Client: The target is a MoaF-like domain-containing protein from Archaea: MRDFVGTTFEHEWTEGAYTGVIYRVEFISDTMLRWTGIAGFAKGRSDIQKYTLQKINDTISQFSWLANDGLSVIITYNFVTMRSFGVISTKTEQHVLRGSLRKLNSQ

The starting antibody Fv, numbered sequentially along each chain, is: VH: QVQLQESGPGLVKPSETLSLTCAVSGHFGSSSYEYGWIRQPPGRGLEWIGSIEYSGSTYTNPSLKSRATISVDTSKNQFSLKLNSVTAADTAVYYCARFSWMSPSLHYWGQGTLVTVSS VL: DIQLTQSPSFLSASVGDRVTIICRASQGINNNVAWYQQKPGKAPKLLIYATSFRLSGVPSRFSGSGSGTEFTLTISSLQPEDFATYYCQQGGDSPLTFGQGTKVEIK

A model of the two together, with the target as the first chain:
């Protein structure tokens, strides 16, 4: 697996209910990331998120967290294909999402 | 799994401040959600006024930015709207709602409260 | 601001009819388009989100489609409880904006 810590990606959901949502993801550490909305309604929104890392293999890692309202987030990145897979769940709904990544140069 | 209820005076005099509160029952406090105000003048369409994050960050429709203030009281599970210098054009049914900023569709609405601006 | 224009503004129809309502955006938007039903004296009720995703509990006769600047709500066989005003809403950019509404009346 590549070391993704210190790398920033542009992420876009391309399938599912959040299709067209684009944000920047900066991996600060193996437990912390920063996301920043970069287009549309999300523009200017940002947060630092604590996550649980599970390395699946050398190219695939999963990032997950549970929000205080019970929202469950599971996102899987494939750092070779630059594809992402998400499952975001509430008590009543589940959103199955697919997306793409693009590695960004340092700003 | 969340319920919202508006409260506040139903009659406001011109030039005064319209003040409404939305009580949230159920889950309150996720960074994934925003809490918003929408209004509907009688017989007319819907206008988004603005929204607030649990953290206190606000987003306001530019058409109302000079007059509208949205605030949150996390200890009471409430958020509020103040609209200054009202006129008859501000007469409307006011709704509070919750939505995800990632997919801003308004799944949860209060029942609405009519506010009339009249002498 | 993204303006949404609905066609038609009024629609007279009979039970069993297929009803189509069009929402046109002033510029291209992502798939964050929602449709609401509103009956007199009540809050709007979400039917469709993200263009084509039916909210749990919404009858299957309601469907949504579209992309770019044109989005459609279809009611495949109108029922007595479907006589209402319908609104589209975009969440692809700030501020959130709504169409002017389409009132569906009994013929």
């Amino acid at each position: 697996m590549r070391d993704f810590v210190g790398t920033t990606f542009e992420h876009e959901w391309t399938e599912g209910a959040y299709t067209g949502v684009i944000y920047r993801v900066e991996f600060i550490s193996d437990t912390m990331l920063r996301w920043t909305g970069i287009a549309g309604f999300a523009k200017g929104r940002s947060d630092i998120q604590k996550y649980t890392l599970q390395k699946i293999n050398d190219t695939i890692s999963q990032f997950s967290w549970l929000a205080n309202d019970g929202l469950s987030v599971i996102i899987t990145y494939n750092f070779v294909t630059m594809r992402s897979f998400g499952v975001i769940s509430t008590k009543t709904e589940q959103h199955v999402l697919r997306g793409s990544l693009r590695k960004l140069n340092s700003q | 799994q969340v319920q919202l209820q508006e409260s506040g005076p139903g009659l406001v005099k011109p030039s005064e401040t319209l003040s409404l509160t939305c009580a949230v029952s159920g889950h309150f406090g996720s960074s994934s959600y925003e809490y918003g105000w929408i209004r509907q003048p009688p017989g007319r369409g819907l206008e988004w006024i603005g929204s607030i994050e649990y953290s206190g960050s606000t987003y306001t429709n530019p058409s109302l930015k000079s007059r509208a203030t949205i605030s949150v009281d996390t200890s009471k599970n409430q958020f509020s709207l103040k609209l200054n210098s009202v006129t008859a054009a501000d007469t409307a049914v006011y709704y509070c709602a919750r939505f995800s900023w990632m997919s801003p569709s308004l799944h949860y609405w209060g029942q609405g409260t009519l506010v009339t601006v009249s002498s | 601001d993204i303006q949404l224009t609905q066609s038609p503004s009024f629609l007279s129809a009979s039970v069993g009819d297929r009803v189509t309502i069009i929402c046109r955006a002033s510029q291209g938007i992502n798939n964050n388009v929602a449709w609401y039903q509103q009956k007199p004296g009540k809050a709007p009720k979400l039917l469709i989100y993200a263009t084509s995703f039916r909210l749990s509990g919404v009858p299957s006769r309601f469907s949504g489609s579209g992309s770019g600047t044109e989005f459609t709500l279809t009611i495949s066989s109108l029922q007595p409880e479907d006589f209402a005003t319908y609104y589209c809403q975009q969440g692809g950019d700030s501020p959130l904006t709504f169409g002017q509404g389409t009132k569906v009346e009994i013929k």

Consultant: All the structures and binding outcomes here are computed predictions, not assay measurements.

Client: How does the first candidate, H:Ser32Met + L:Leu55Ser, fare?

Consultant: It scores far below the start, with no reliable binding pose. Originally H:Ser32 only grazes target Leu71, and L:Leu55 target Glu93. Such light contacts don't explain the drop, and neither mutation can be blamed individually.

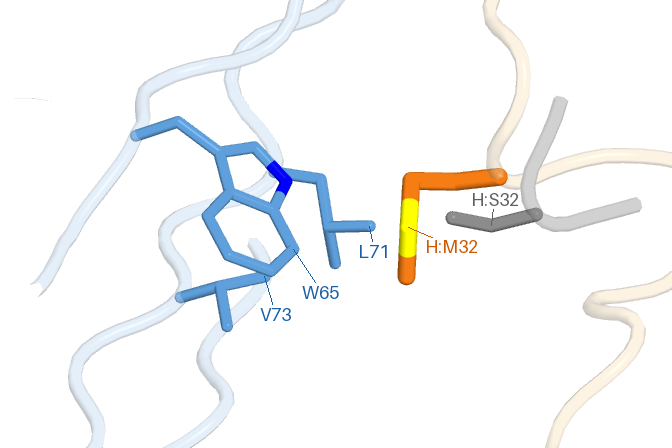
H:Ser32Met near target Trp65, Leu71 and Val73, with the old side chain gray, the new orange and target residues blue. Each close-up shows one of several predicted models, with close polar atoms joined by dashes; the text counts only contacts that most of the models share.

Client: What about H:Tyr59Lys, in CDR-H2?

Consultant: The modelled interface improves, making this the working design. The tyrosine lay against target Arg45; the lysine lies against Phe41. Arg45 gains contacts with H:Glu53 and the H:Ser31 backbone, and H:Glu34 reaches Phe41, though H:Met102 loses target Val21. Removing the ring may give neighbouring residues better access to Arg45.

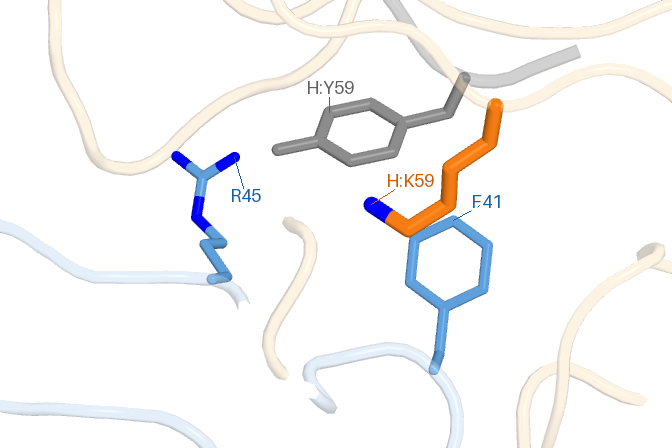
H:Tyr59Lys with target Phe41 and Arg45.

Client: And H:His27Phe + H:Pro104Arg?

Consultant: That scores far below the working design. H:His27 rests against target Asn68 and Asp69, and H:Pro104 against Phe41; the candidate cannot be placed dependably. Phenylalanine may suit that polar loop poorly, or arginine may disturb CDR-H3.

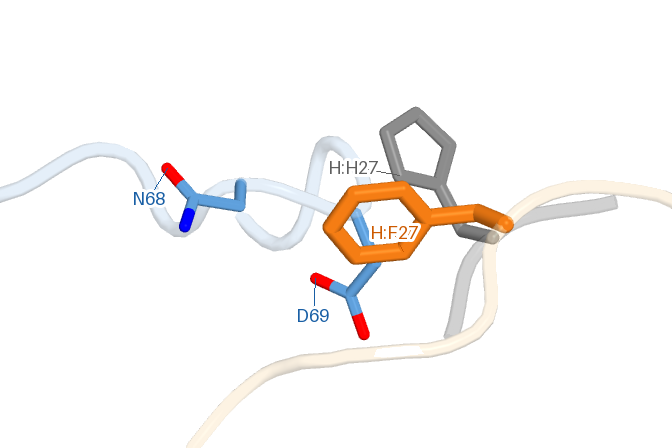
H:His27Phe overlaid on the earlier pose, beside target Asn68 and Asp69.

Client: Does H:Pro104Gly + L:Leu55Ile change things?

Consultant: The modelled interface deteriorates sharply, leaving no trustworthy pose. Glycine removes the ring that meets target Phe41 and probably loosens CDR-H3. Proline may matter for both packing and loop shape, but the accompanying change near target Glu93 could also contribute.

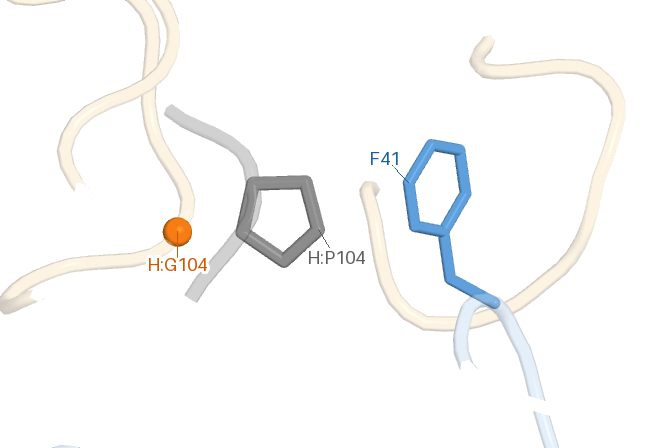
H:Pro104Gly overlaid on the earlier pose, beside target Phe41.

Client: How about H:Trp101Tyr + L:Asp93Thr?

Consultant: It scores far below the working design and finds no convincing placement. H:Trp101 sits against target Trp35, Ala42 and Arg45, while L:Asp93 just brushes Gly40 and Phe41. The tryptophan is the likelier loss, though this pair cannot establish that.

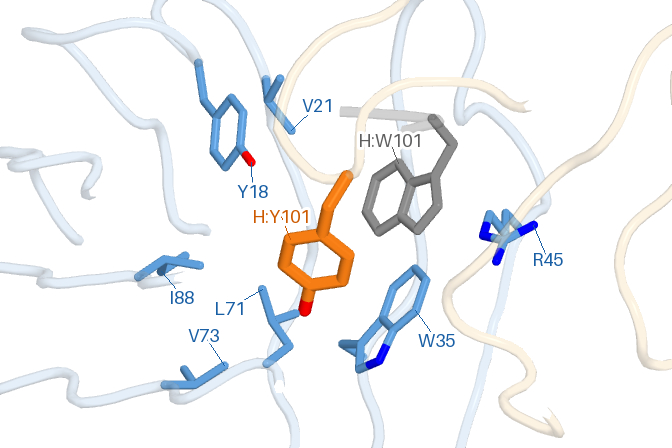
H:Trp101Tyr overlaid on the earlier pose, among target residues including Val21, Trp35 and Arg45.

Client: What comes of H:His27Gln + L:Phe53Gly?

Consultant: A steep deterioration in the modelled interface, with the pose left uncertain. Glycine strips away the ring covering target Gly16 and Ala17, while glutamine replaces the histidine beside Asn68 and Asp69. Either change could be responsible.

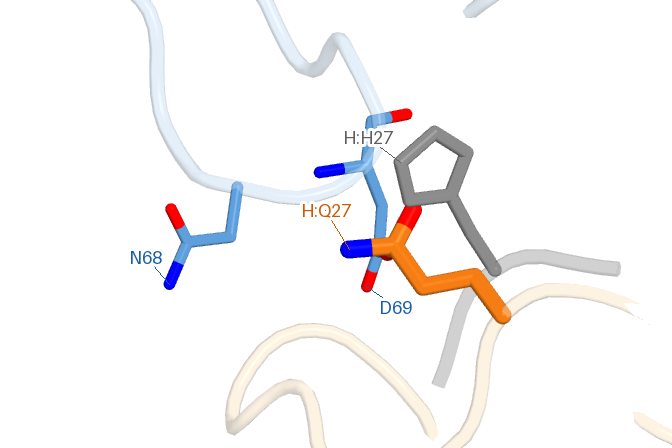
H:His27Gln with target Asn68 and Asp69.

Client: And H:Phe99Tyr + L:Ser56Pro?

Consultant: This pair scores far below the working design, without a credible pose. H:Phe99 lies against target Phe41, where an added hydroxyl might be hard to bury. L:Ser56 only skims target Glu93, but proline could distort CDR-L2.

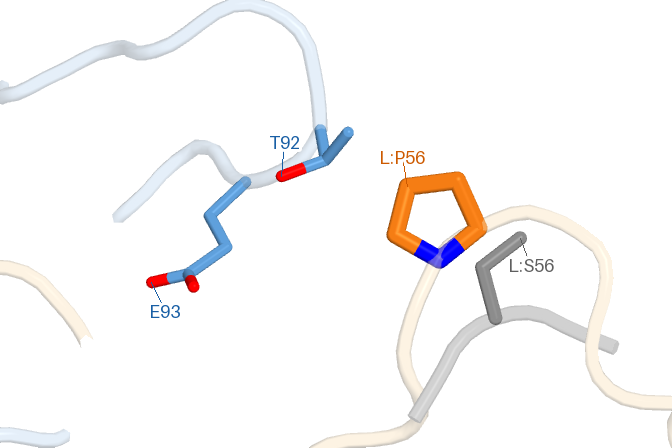
L:Ser56Pro with target Thr92 and Glu93.

Client: What does H:Ser51Arg do alone?

Consultant: The modelled interface deteriorates severely. The serine sits just within reach of target Phe41, and arginine yields no settled pose. A long, charged side chain probably finds too little room there.

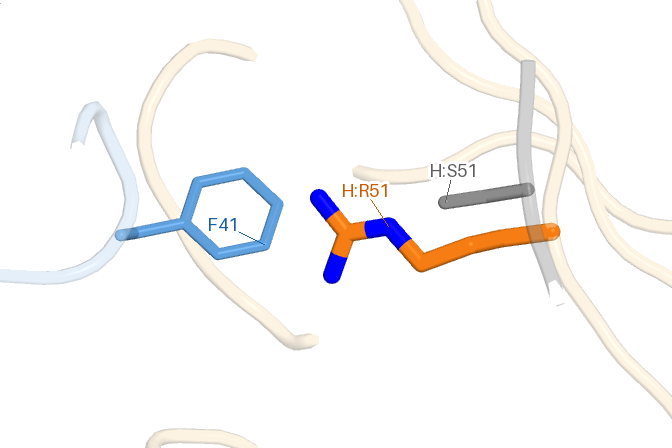
H:Ser51Arg with target Phe41.

Client: And L:Ser94Gly, in CDR-L3?

Consultant: It scores far below the working design. The serine nestles against target Phe41; with glycine, the binding position becomes unreliable. Lost packing or a floppier loop could explain it.

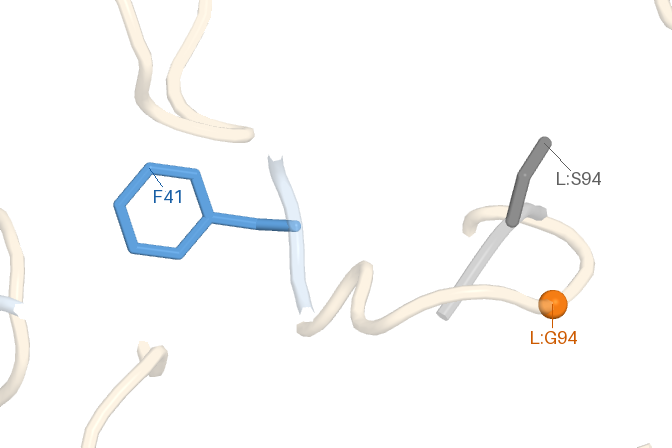
L:Ser94Gly with target Phe41.

Client: How does L:Asn30Asp compare?

Consultant: The modelled interface deteriorates greatly, and no firm pose emerges. The asparagine has only glancing contact with target Thr19 and Gly20, which hardly explains this. Since the shape is nearly unchanged, the added negative charge is a suspect.

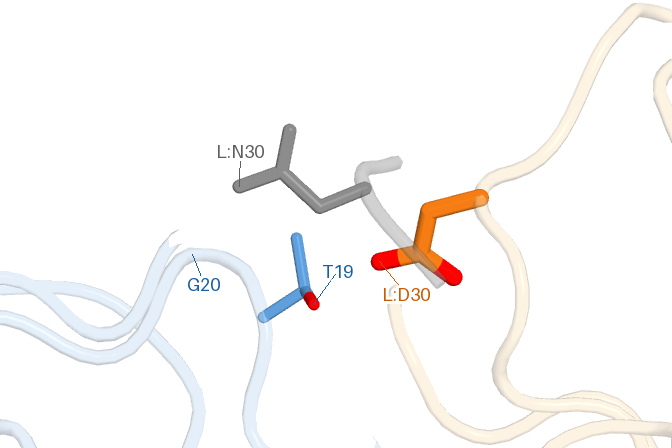
L:Asn30Asp with target Thr19 and Gly20.

Client: What about H:Glu53Asp + L:Gly92Lys?

Consultant: It scores above the working design and replaces it. H:Asp53 keeps the salt bridge to target Arg45, and L:Lys92 keeps the backbone hydrogen bond to Phe41. Arg45 gains a hydrogen bond from H:Ser57 and packing from H:Glu34, but loses H:Trp101 and its bond to the H:Ser31 backbone. H:Ser31 now packs against target Asp47. The shorter acid may reposition Arg45 favorably, but the two mutations' effects cannot be separated.

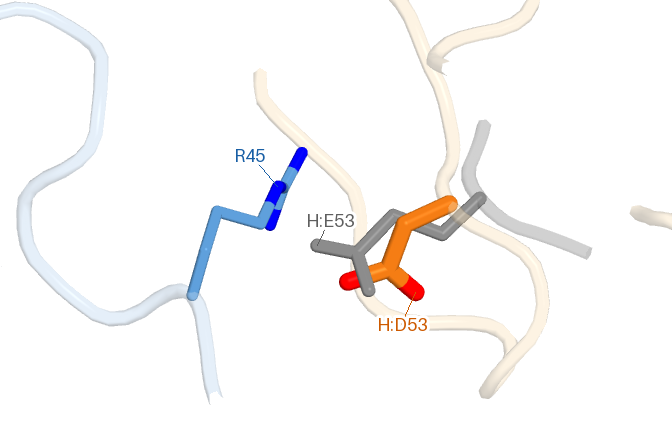
H:Glu53Asp with target Arg45.

Client: And H:Met102Phe + L:Phe53Tyr?

Consultant: The modelled interface improves, so both are carried forward. H:Phe102 keeps methionine's contacts with target Tyr18 and Val21, and its flat ring may fit this hydrophobic patch better. L:Tyr53 retains target Ala17 while trading Gly16 for His95, and H:Trp101 regains Arg45. Either mutation, or both, could supply the gain.

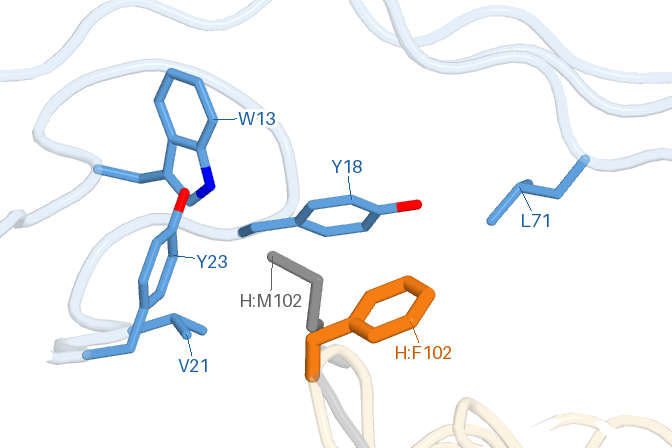
H:Met102Phe among target residues including Tyr18, Val21 and Leu71.

Client: What happens with H:Trp101Tyr by itself?

Consultant: It scores far below the working design, with no dependable pose. Here the tryptophan spans target Trp35, Phe41, Ala42 and Arg45, a surface the smaller, more polar tyrosine probably cannot cover. This mutation alone could therefore account for the earlier drop alongside L:Asp93Thr.

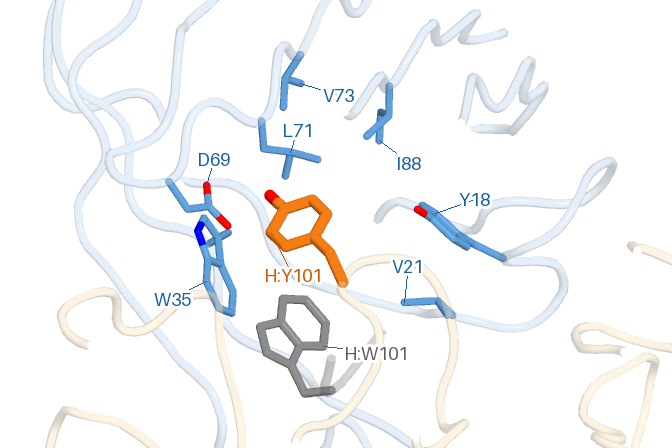
H:Trp101Tyr overlaid on the earlier pose, among target residues including Tyr18, Val21 and Trp35.

Client: And L:Arg54Leu, in CDR-L2?

Consultant: It scores about level with the working design, which stays as it is. Neither side chain consistently touches the target, probably why losing the charge matters so little.

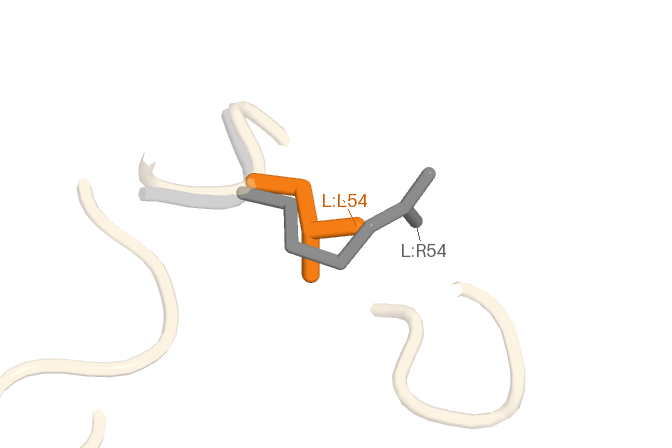
L:Arg54Leu, with no target residue close enough to draw.

Client: How does H:Ser32Asn fare?

Consultant: The modelled interface improves, and the mutation is kept. Serine only grazed target Leu71, whereas asparagine hydrogen-bonds to Asp69. H:Ser30 also bonds to Asp69 as H:Tyr33 loses its own bond there, and H:Phe102 reaches Leu71. The amide seems to offer both reach and a hydrogen-bond donor; methionine, tried earlier in a pair, has no such donor.

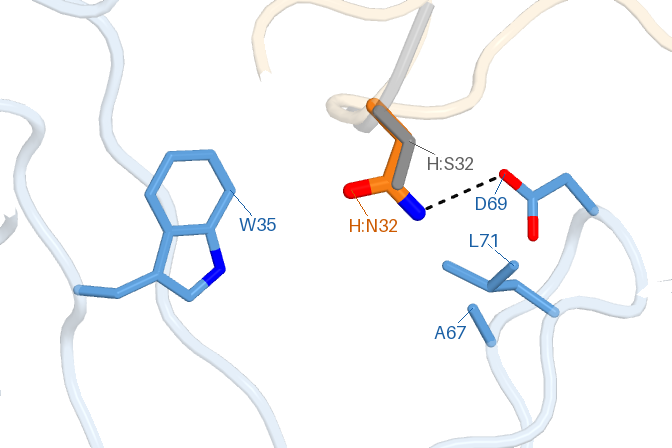
H:Ser32Asn with target Trp35, Ala67, Asp69 and Leu71.

Client: Which design is best overall?

Consultant: The one carrying H:Ser32Asn + H:Glu53Asp + H:Tyr59Lys + H:Met102Phe + L:Phe53Tyr + L:Gly92Lys. It scores far above the start, with a confidently predicted interface: VH: QVQLQESGPGLVKPSETLSLTCAVSGHFGSSNYEYGWIRQPPGRGLEWIGSIDYSGSTKTNPSLKSRATISVDTSKNQFSLKLNSVTAADTAVYYCARFSWFSPSLHYWGQGTLVTVSS VL: DIQLTQSPSFLSASVGDRVTIICRASQGINNNVAWYQQKPGKAPKLLIYATSYRLSGVPSRFSGSGSGTEFTLTISSLQPEDFATYYCQQGKDSPLTFGQGTKVEIK

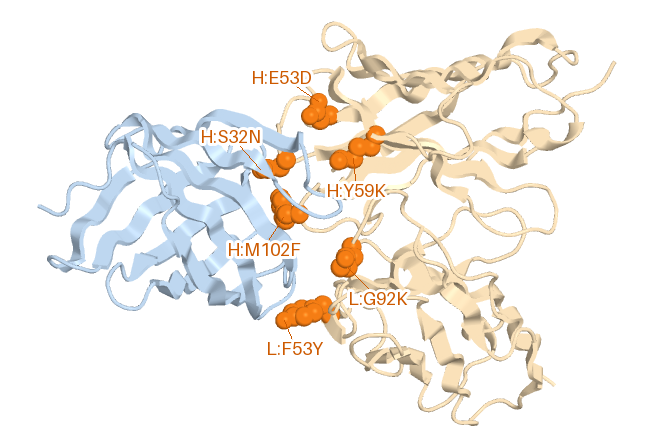
The final complex, with the target pale blue, the binder pale orange and side chains that differ from the start as orange spheres.

Client: So what does this target want from a binder?

Consultant: The predictions favor enclosing target Phe41 with H:Phe99, H:Pro104, H:Lys59, L:Ser94 and L:Leu96, plus a backbone hydrogen bond from L:92. They favor large aromatics on the hydrophobic surface: H:Trp101 against target Val21, Trp35 and Ala42, and H:Phe102 against Tyr18, Val21 and Leu71.

Target Arg45 is best met by acids at H:34 and H:53 and hydrogen bonds from H:Ser57; H:Lys59 is tolerated nearby despite its like charge. Small polar side chains in CDR-H1 suit the target's acids, with H:Ser30 and H:Asn32 bonding to Asp69 and H:Ser31 to Asp47. Light-chain rings, L:Tyr49 and L:Tyr53, cover the edge around target Ala17, Glu93 and His95.

The clearest things to avoid, by these predictions, are tyrosine at H:101, arginine at H:51, glycine at L:94 and aspartate at L:30. Replacing H:His27, H:Phe99, H:Pro104 or L:Leu55, or removing the ring at L:53, also looks risky, though that evidence comes only from paired mutations.